The target is a DUF2493 domain-containing protein from Pithoviruses, and the sequence used here may be just one domain of it. The binding site combines strands, including the one that ends the chain, with neighboring loops and part of a helix.

Target sequence: MSRVLVCGDRNWSDRKFLEDYLDKINIDTLIQGDCSGADIMAKDYAERKKIACLSFPALWNEYGNRAGPIRNALMLEEGKPDFVVAFHDDMENSKGSKDMKNKAKKAGLPVVVASHERIYLA

Starting minibinder, 66 residues long: SRERRILMIMVKFMEKNFNDPGLRHDAPEIIGQLEDVYEKAKAAGETRVVRVIERKLKYFRRKAAQ

Predicted complex (target, then binder):
């Protein structure tokens, strides 16, 4: 059983792809940042599957443009994931998903990028 | 240890990718990534993980040579 942090494209629209991949993981706890796209789809998946889900919304009113990076750090510190899955077809050009990836890698955690072209360790 | 658990997650991911046609990548790429994990396990002193990876690499290389 694993604690899995899900992030990715705020415009991710392929629910079937996301759910099919998450079905391959024995998920104990799903952690996500309450963003549109991948995060909300993963949250809905966890609710339907009765998987424990931790939500970390960015506090824009409090931190402005720093809210996203602060929230991403909190997901690692408080969520304590075993690894990260990012659903994104253009990971290299994603500011938010790239921030999450960079933080996770610095913390020594595996980062899986799930793209339609291929799924790989970053 | 937590480091050992994380290394084993990576090894299991590589094995799943090698055996799952739905993940759409080729054997040389998987072998290369597993070789990187092998070096990390050696540097961490995780001898049990090192032995697991050695067996997986032998198997993957044999299958890829077909």
């Amino acid at each position: 059983m694993s604690r899995v942090l899900v992030c990715g494209d705020r415009n991710w629209s392929d629910r079937k792809f996301l759910e099919d991949y998450l079905d391959k993981i024995n998920i104990d706890t799903l952690i996500q940042g309450d963003c549109s796209g991948a995060d909300i789809m993963a949250k809905d998946y966890a609710e339907r599957k009765k998987i424990a889900c931790l939500s970390f919304p960015a506090l824009w009113n409090e931190y402005g443009n720093r809210a996203g990076p602060i929230r991403n750090a909190l997901m690692l510190e408080e969520g304590k994931p075993d690894f990260v899955v990012a659903f994104h077809d253009d990971m290299e050009n994603s500011k938010g998903s790239k921030d999450m990836k960079n933080k996770a890698k610095k913390a020594g955690l595996p980062v899986v990028v799930a793209s339609h072209e291929r799924i790989y360790l970053a | 240890s937590r480091e050992r658990r994380i290394l084993m997650i990576m090894v299991k991911f590589m094995e799943k990718n090698f055996n799952d046609p739905g993940l759409r990548h080729d054997a040389p790429e998987i072998i290369g990534q597993l070789e990187d994990v092998y070096e990390k396990a050696k540097a961490a002193g995780e001898t049990r993980v090192v032995r697991v990876i050695e067996r997986k690499l032998k198997y993957f290389r044999r299958k890829a040579a077909q």

The binder meets the site with its first two helices and the loop between them. All structures and effects on binding described here are computed rather than measured, so they may not hold in reality. Mutations always refer to the binder, and each candidate is made from and compared with the current lead, the best design so far.

What does M10Q, in the first helix, do to the starting design? Predicted affinity stays about the same. Methionine rests against target P110 and L121, but the glutamine variant cannot be placed reliably, so contacts do not explain the result. The starting design remains the current lead.

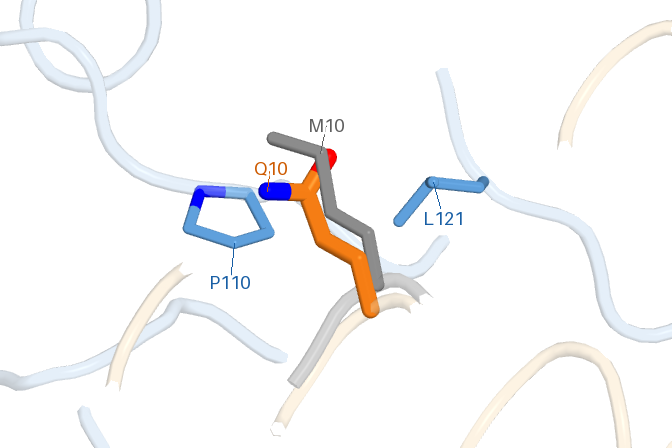
M10Q beside target P110 and L121, with the old side chain gray, the new one orange and target residues blue. The close-ups each come from a single predicted structure, whose polar contacts are dashed; the text goes by what most predictions agree on, which may be fewer bonds.

How does F13I+M14L+K16I, all in the first helix, fare? The modelled interface improves greatly, and this candidate becomes the current lead. The binder shifts, and position 13 keeps target V112 and L121 while trading I119 and Y120 for F83. L14 preserves the contact with target L121. Where lysine hydrogen-bonded to the backbone of target K24, I16 lies against both Y21 and K24. Binder N17 also gains a hydrogen bond to target Y21, and binder I9 reaches target P110. Better nonpolar packing is a plausible cause, though no single mutation can take the credit.

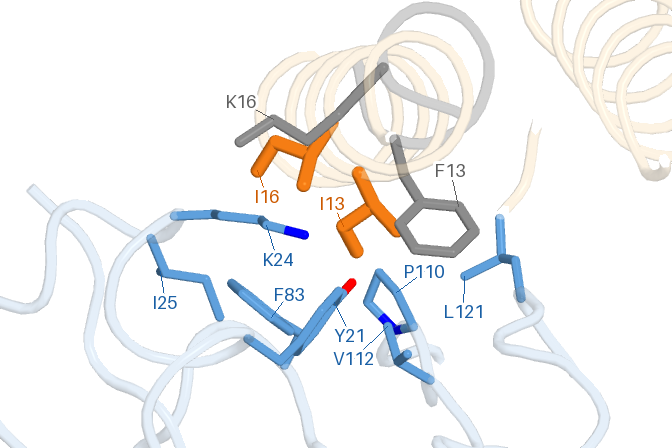
F13I and K16I with target Y21, K24, F83, V112 and L121.

What follows from R5H, near the start of the first helix? The mutation is computed to be roughly neutral and is not kept. Arginine's salt bridge with target D82 becomes a histidine hydrogen bond, suggesting that either polar partner suits this loop aspartate.

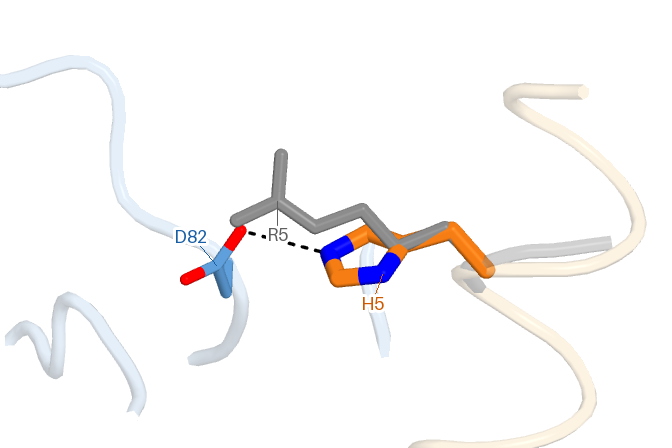
R5H next to target D82.

How does the interface respond to I6Y, one position along? Predicted affinity falls, and the current lead stands. Isoleucine touches target P110, whereas tyrosine spreads across G108, L109 and P110. The wider contact does not explain the loss, although the bulky ring may fit this loop awkwardly.

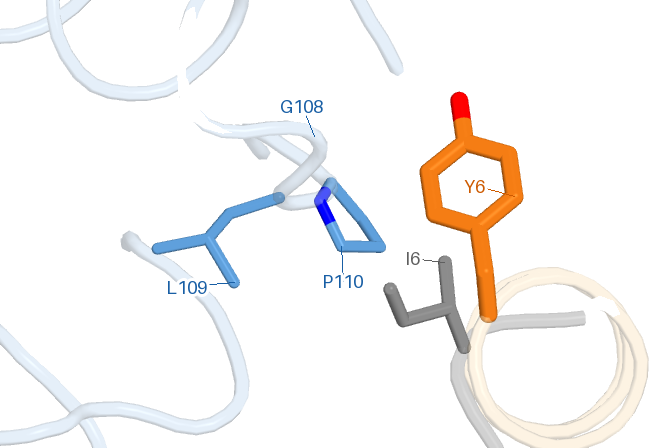
I6Y with target G108, L109 and P110.

What is the effect of I16D? It is computed to be strongly unfavorable and is dropped. Isoleucine's packing against target Y21 and K24 gives way to no lasting contact, and binder N17 loses its hydrogen bond to Y21. Despite the lysine's positive charge, a short carboxylate seems a poor match for the surface formed by a tyrosine ring and a lysine's hydrocarbon stem.

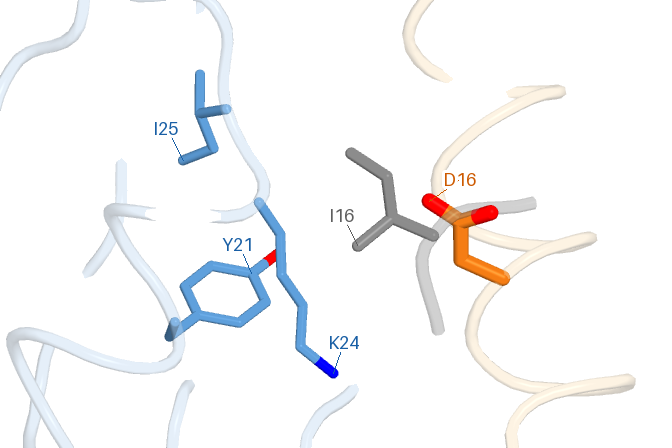
I16D near target Y21, K24 and I25.

What happens with M10G+E29Y+Q33F, spanning the first two helices? The modelled interface deteriorates sharply, leaving the current lead in place. The replaced residues supplied packing against target P110 and L121, a salt bridge to R118 and a hydrogen bond to the L121 backbone, respectively. Their loss may matter, as may glycine's tendency to loosen helices, but the new binding arrangement is uncertain.

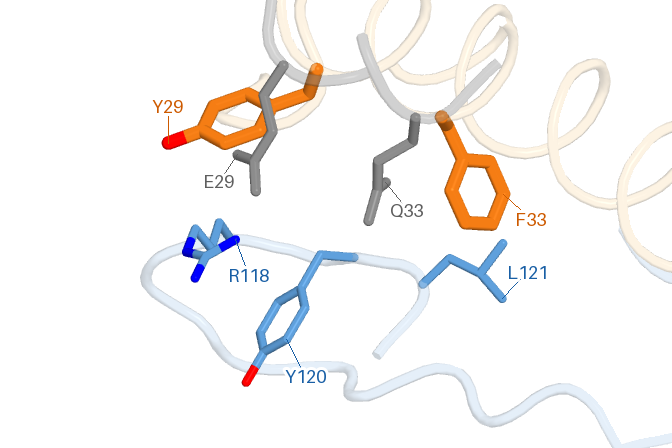
E29Y and Q33F, laid onto the earlier design's pose, with target R118, Y120 and L121.

Where does I13V+I16V+Q33W leave predicted affinity? It falls steeply, and the candidate is set aside. The shorter valines might cover less of target F83, V112 and Y21, while tryptophan replaces the amide that bonded to the target L121 backbone. Without a dependable model of the complex, these remain guesses.

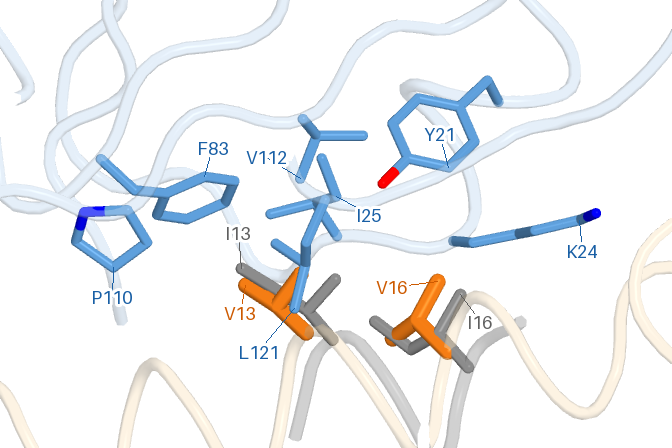
I13V and I16V with target Y21, K24, F83, V112 and L121.

How does R5H+I16R+N17M compare? Predicted affinity is essentially level, so the current lead is retained. In a shifted pose, binder H5 hydrogen-bonds to target D82, and binder R16 lies along target K24 and bonds to its backbone. Position 17 gives up its hydrogen bond to target Y21 for packing against V112, I119, Y120 and L121. Gains and losses may cancel.

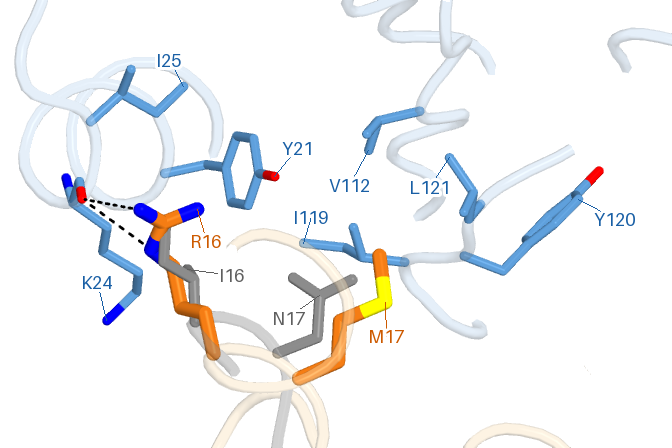
N17M and I16R with target Y21, K24, V112 and I119 to L121.

What comes of I6L+M10E+N17M? The combination is computed to be highly unfavorable and goes no further. L6 only grazes the target loop around P110, and binder I9 loses that proline. E10 still meets target P110 and L121, but brings a charge to a nonpolar patch, while M17 exchanges the bond to target Y21 for contact with I119 and Y120. Looser packing and the added charge could both contribute.

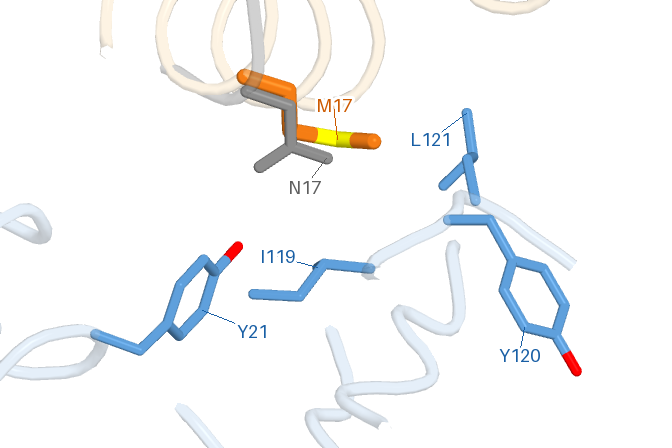
N17M among target Y21, I119, Y120 and L121.

And R5H+N17S+Q33Y? Predicted affinity falls a long way, and the current lead holds. H5 still bonds to target D82, but S17 loses the hydrogen bond to target Y21, and Y33 merely brushes target L121 without bonding to its backbone. Since R5H alone changes little, the other mutations are the likelier causes.

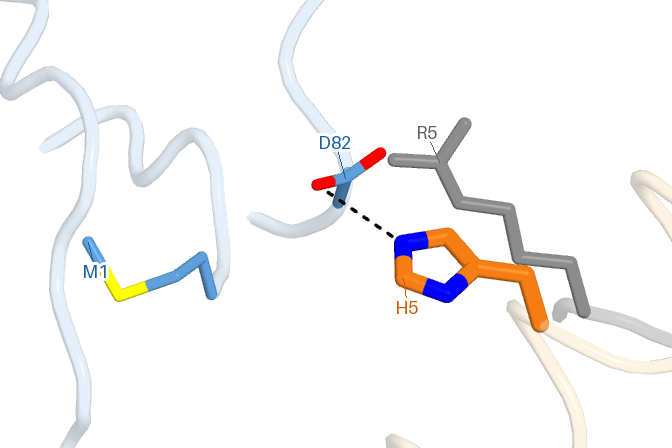
R5H with target M1 and D82.

What does L14K+D26E+Q33I bring? The modelled interface deteriorates severely, and none of these mutations is kept. Lysine puts a charge where leucine touched target L121, and isoleucine lacks glutamine's means of bonding to that residue's backbone. Binder D26 had only a faint contact with target R118. The candidate has no trustworthy placement, so the cause stays open.

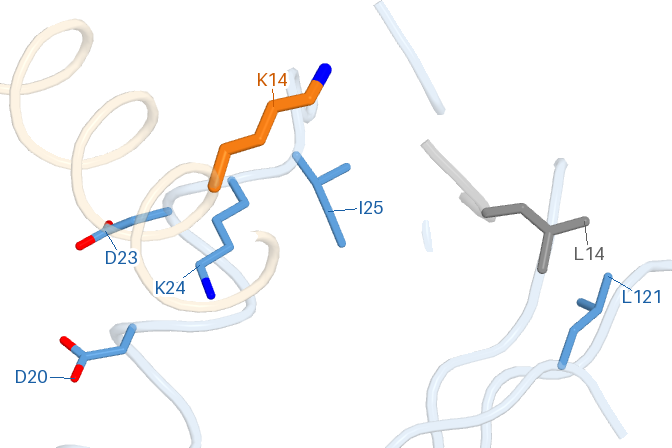
L14K, laid onto the earlier design's pose, with target D20, D23, K24, I25 and L121.

How does I16A+E29R+Q33N turn out? It is computed to be very unfavorable and is discarded. The binder shifts, A16 fails to hold target Y21 and K24, and N33 scarcely reaches target L121. R29 finds target Y120 and the L121 backbone but forfeits the salt bridge with R118. The new contacts apparently cannot make up for those lost.

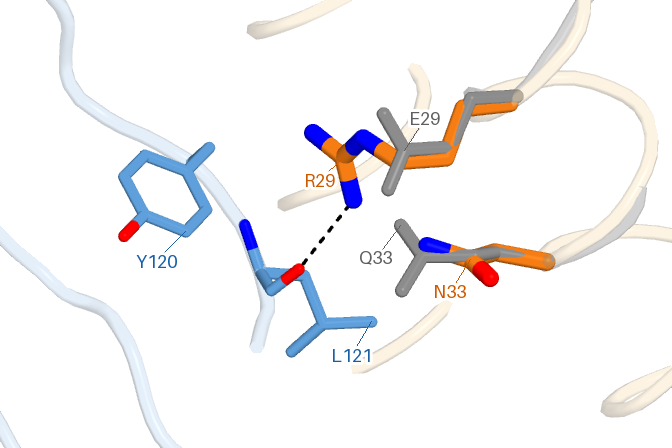
E29R and Q33N by target Y120 and L121, with the old binder laid onto the new pose.

What is the result of I6A+D20A+Y59R? Predicted affinity rises, making this candidate the current lead. A6 still touches target P110, and in the binder's loop A20 rests against target K24 in place of a salt bridge. Position 59, in the third helix, has no persistent target contact before or after. Small side chains seem sufficient at 6 and 20, but the contacts do not clearly account for the gain.

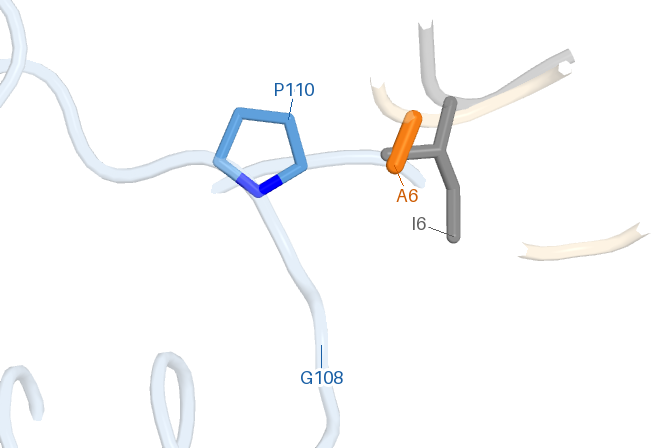
I6A beside target G108 and P110.

How does D26Q, in the second helix, affect the design? The modelled interface improves, and the mutation joins the current lead. Aspartate only skimmed target E117 and R118, whereas glutamine lies against R118 and hydrogen-bonds to the backbone of target I119. The longer, neutral side chain probably reaches the strand more easily, and its amide can both donate and accept hydrogen bonds.

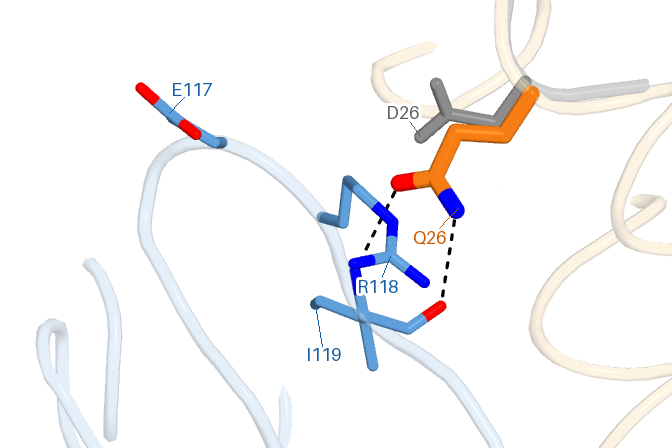
D26Q with target E117, R118 and I119.

What about R5L+I9V+N17M? Predicted affinity falls markedly, so the current lead is unchanged. L5 cannot form the salt bridge with target D82, and V9 also loses D82 while keeping target F83 and P110. M17 leaves target Y21 for I119, and binder A6 slips off target P110. Because N17M also appears in a neutral candidate, the weakened hold around D82 is a reasonable suspect.

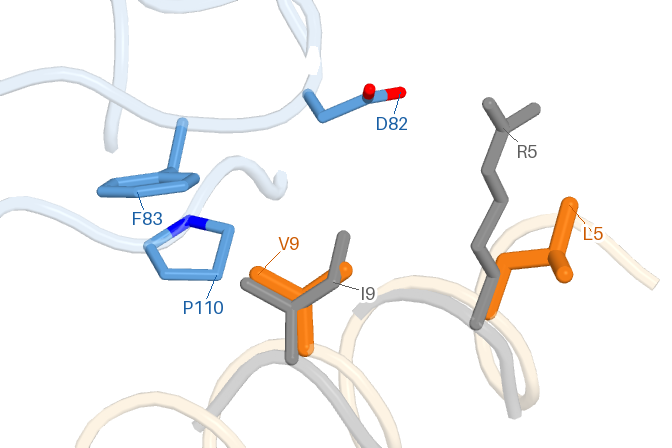
I9V and R5L with target D82, F83 and P110.

How does M10I+Q26K+Q33V perform? This set is computed to be strongly unfavorable and is not adopted. It removes the glutamines that bond to the backbone of target I119 and L121, introduces a positive charge near target R118, and replaces a flexible methionine with a branched residue. Any of these could hurt, but the pose is too uncertain to say which.

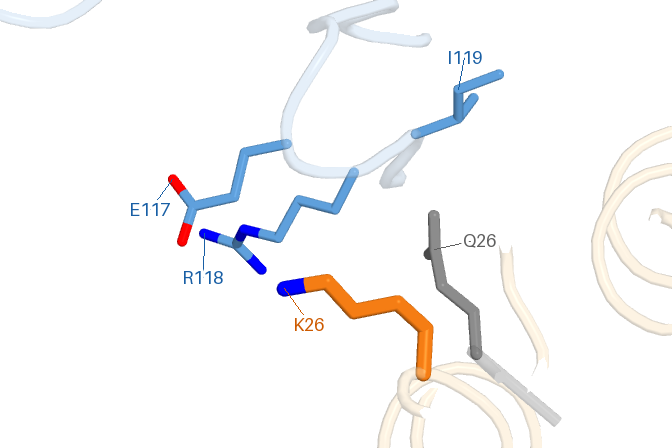
Q26K near target E117, R118 and I119.

What does A6I+M10Q+N17H do? Predicted affinity hardly moves, and the current lead stays. I6 touches target P110, and Q10 preserves methionine's contacts with target P110 and L121. H17 keeps the hydrogen bond to target Y21 and adds packing against V112, I119 and Y120, with no evident net benefit.

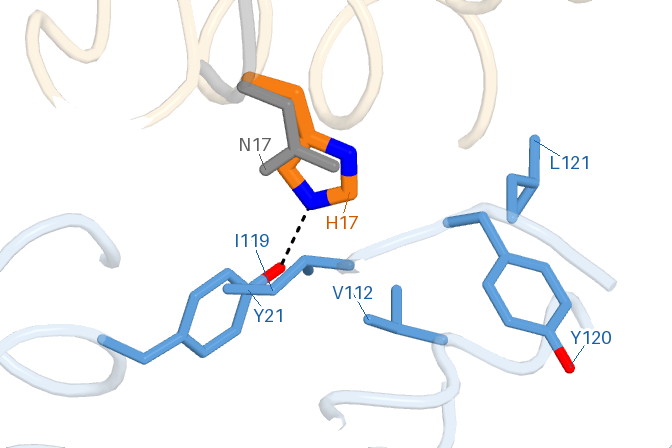
N17H with target Y21, V112, I119, Y120 and L121.

Where does M10Q+I13L+E29D stand? The modelled interface is about as good as before, and the mutations are not carried forward. Q10 again meets target P110 and L121, L13 holds target F83 and V112 but loses L121, and D29 maintains the salt bridge with target R118. Preserving the main interactions probably explains the tolerance.

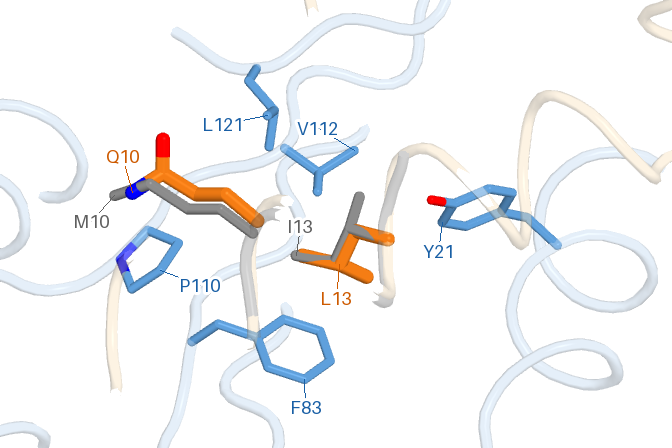
I13L and M10Q with target F83, P110, V112 and L121.

What happens with A6L+K12R+I13E? The modelled interface deteriorates greatly, and the candidate is passed over. L6 makes only glancing contact around target P110, and R12 loses lysine's faint contact with target M1 and S2. E13 hydrogen-bonds to target Y21 but sets a carboxylate against nonpolar F83 and V112. Burying that charge is likely costly, although its effect is not isolated.

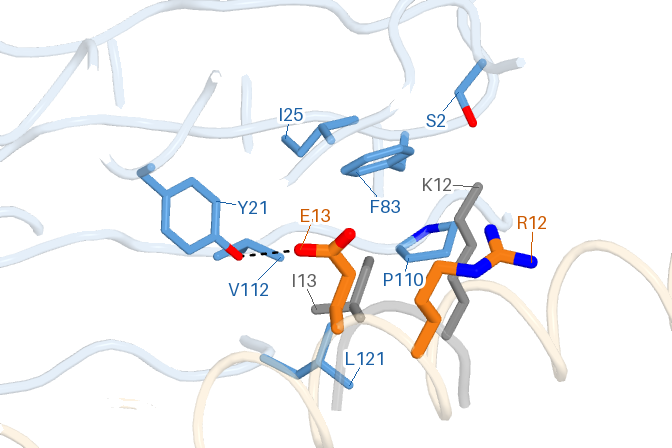
I13E and K12R with target S2, Y21, F83, V112 and L121.

The best design overall carries I6A+F13I+M14L+K16I+D20A+D26Q+Y59R, and its predicted affinity is far above that of the start, with a confidently modelled interface.

Its sequence: SRERRALMIMVKILEINFNAPGLRHQAPEIIGQLEDVYEKAKAAGETRVVRVIERKLKRFRRKAAQ

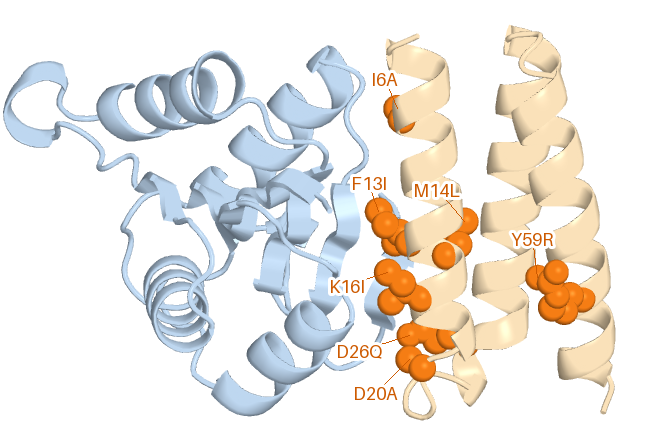
The whole final complex, with the target pale blue, the binder pale orange and side chains that differ from the start as orange spheres.

For this target, the predictions favor a first helix with an aliphatic face. Binder I9, M10, I13 and L14 cover the patch formed by target F83, P110, V112 and L121, while binder I16 and the loop residues A20 and L23 extend the packing to target K24 and I119. Glutamine at 10 and leucine at 13 appear tolerated, as does arginine at 16 in one combination. Position 6 accepts alanine or isoleucine against target P110.

Around that core, the predictions favor polar partners: arginine or histidine at 5 for target D82, asparagine or histidine at 17 for target Y21, an acidic residue at 29 for target R118, and glutamines at 26 and 33 for the backbone of target I119 and L121. The benefit of Q26 is seen in isolation. The case for Q33 is indirect, since every candidate replacing it fares much worse but also carries other mutations.

The clearest things to avoid are aspartate at 16 and tyrosine at 6. Combined mutations also caution against acidic residues at 10 or 13, leucine at 6, and giving up the polar contact with target D82. Touching more of the target does not by itself raise predicted affinity; the side chain's size and chemistry need to suit the surface it meets.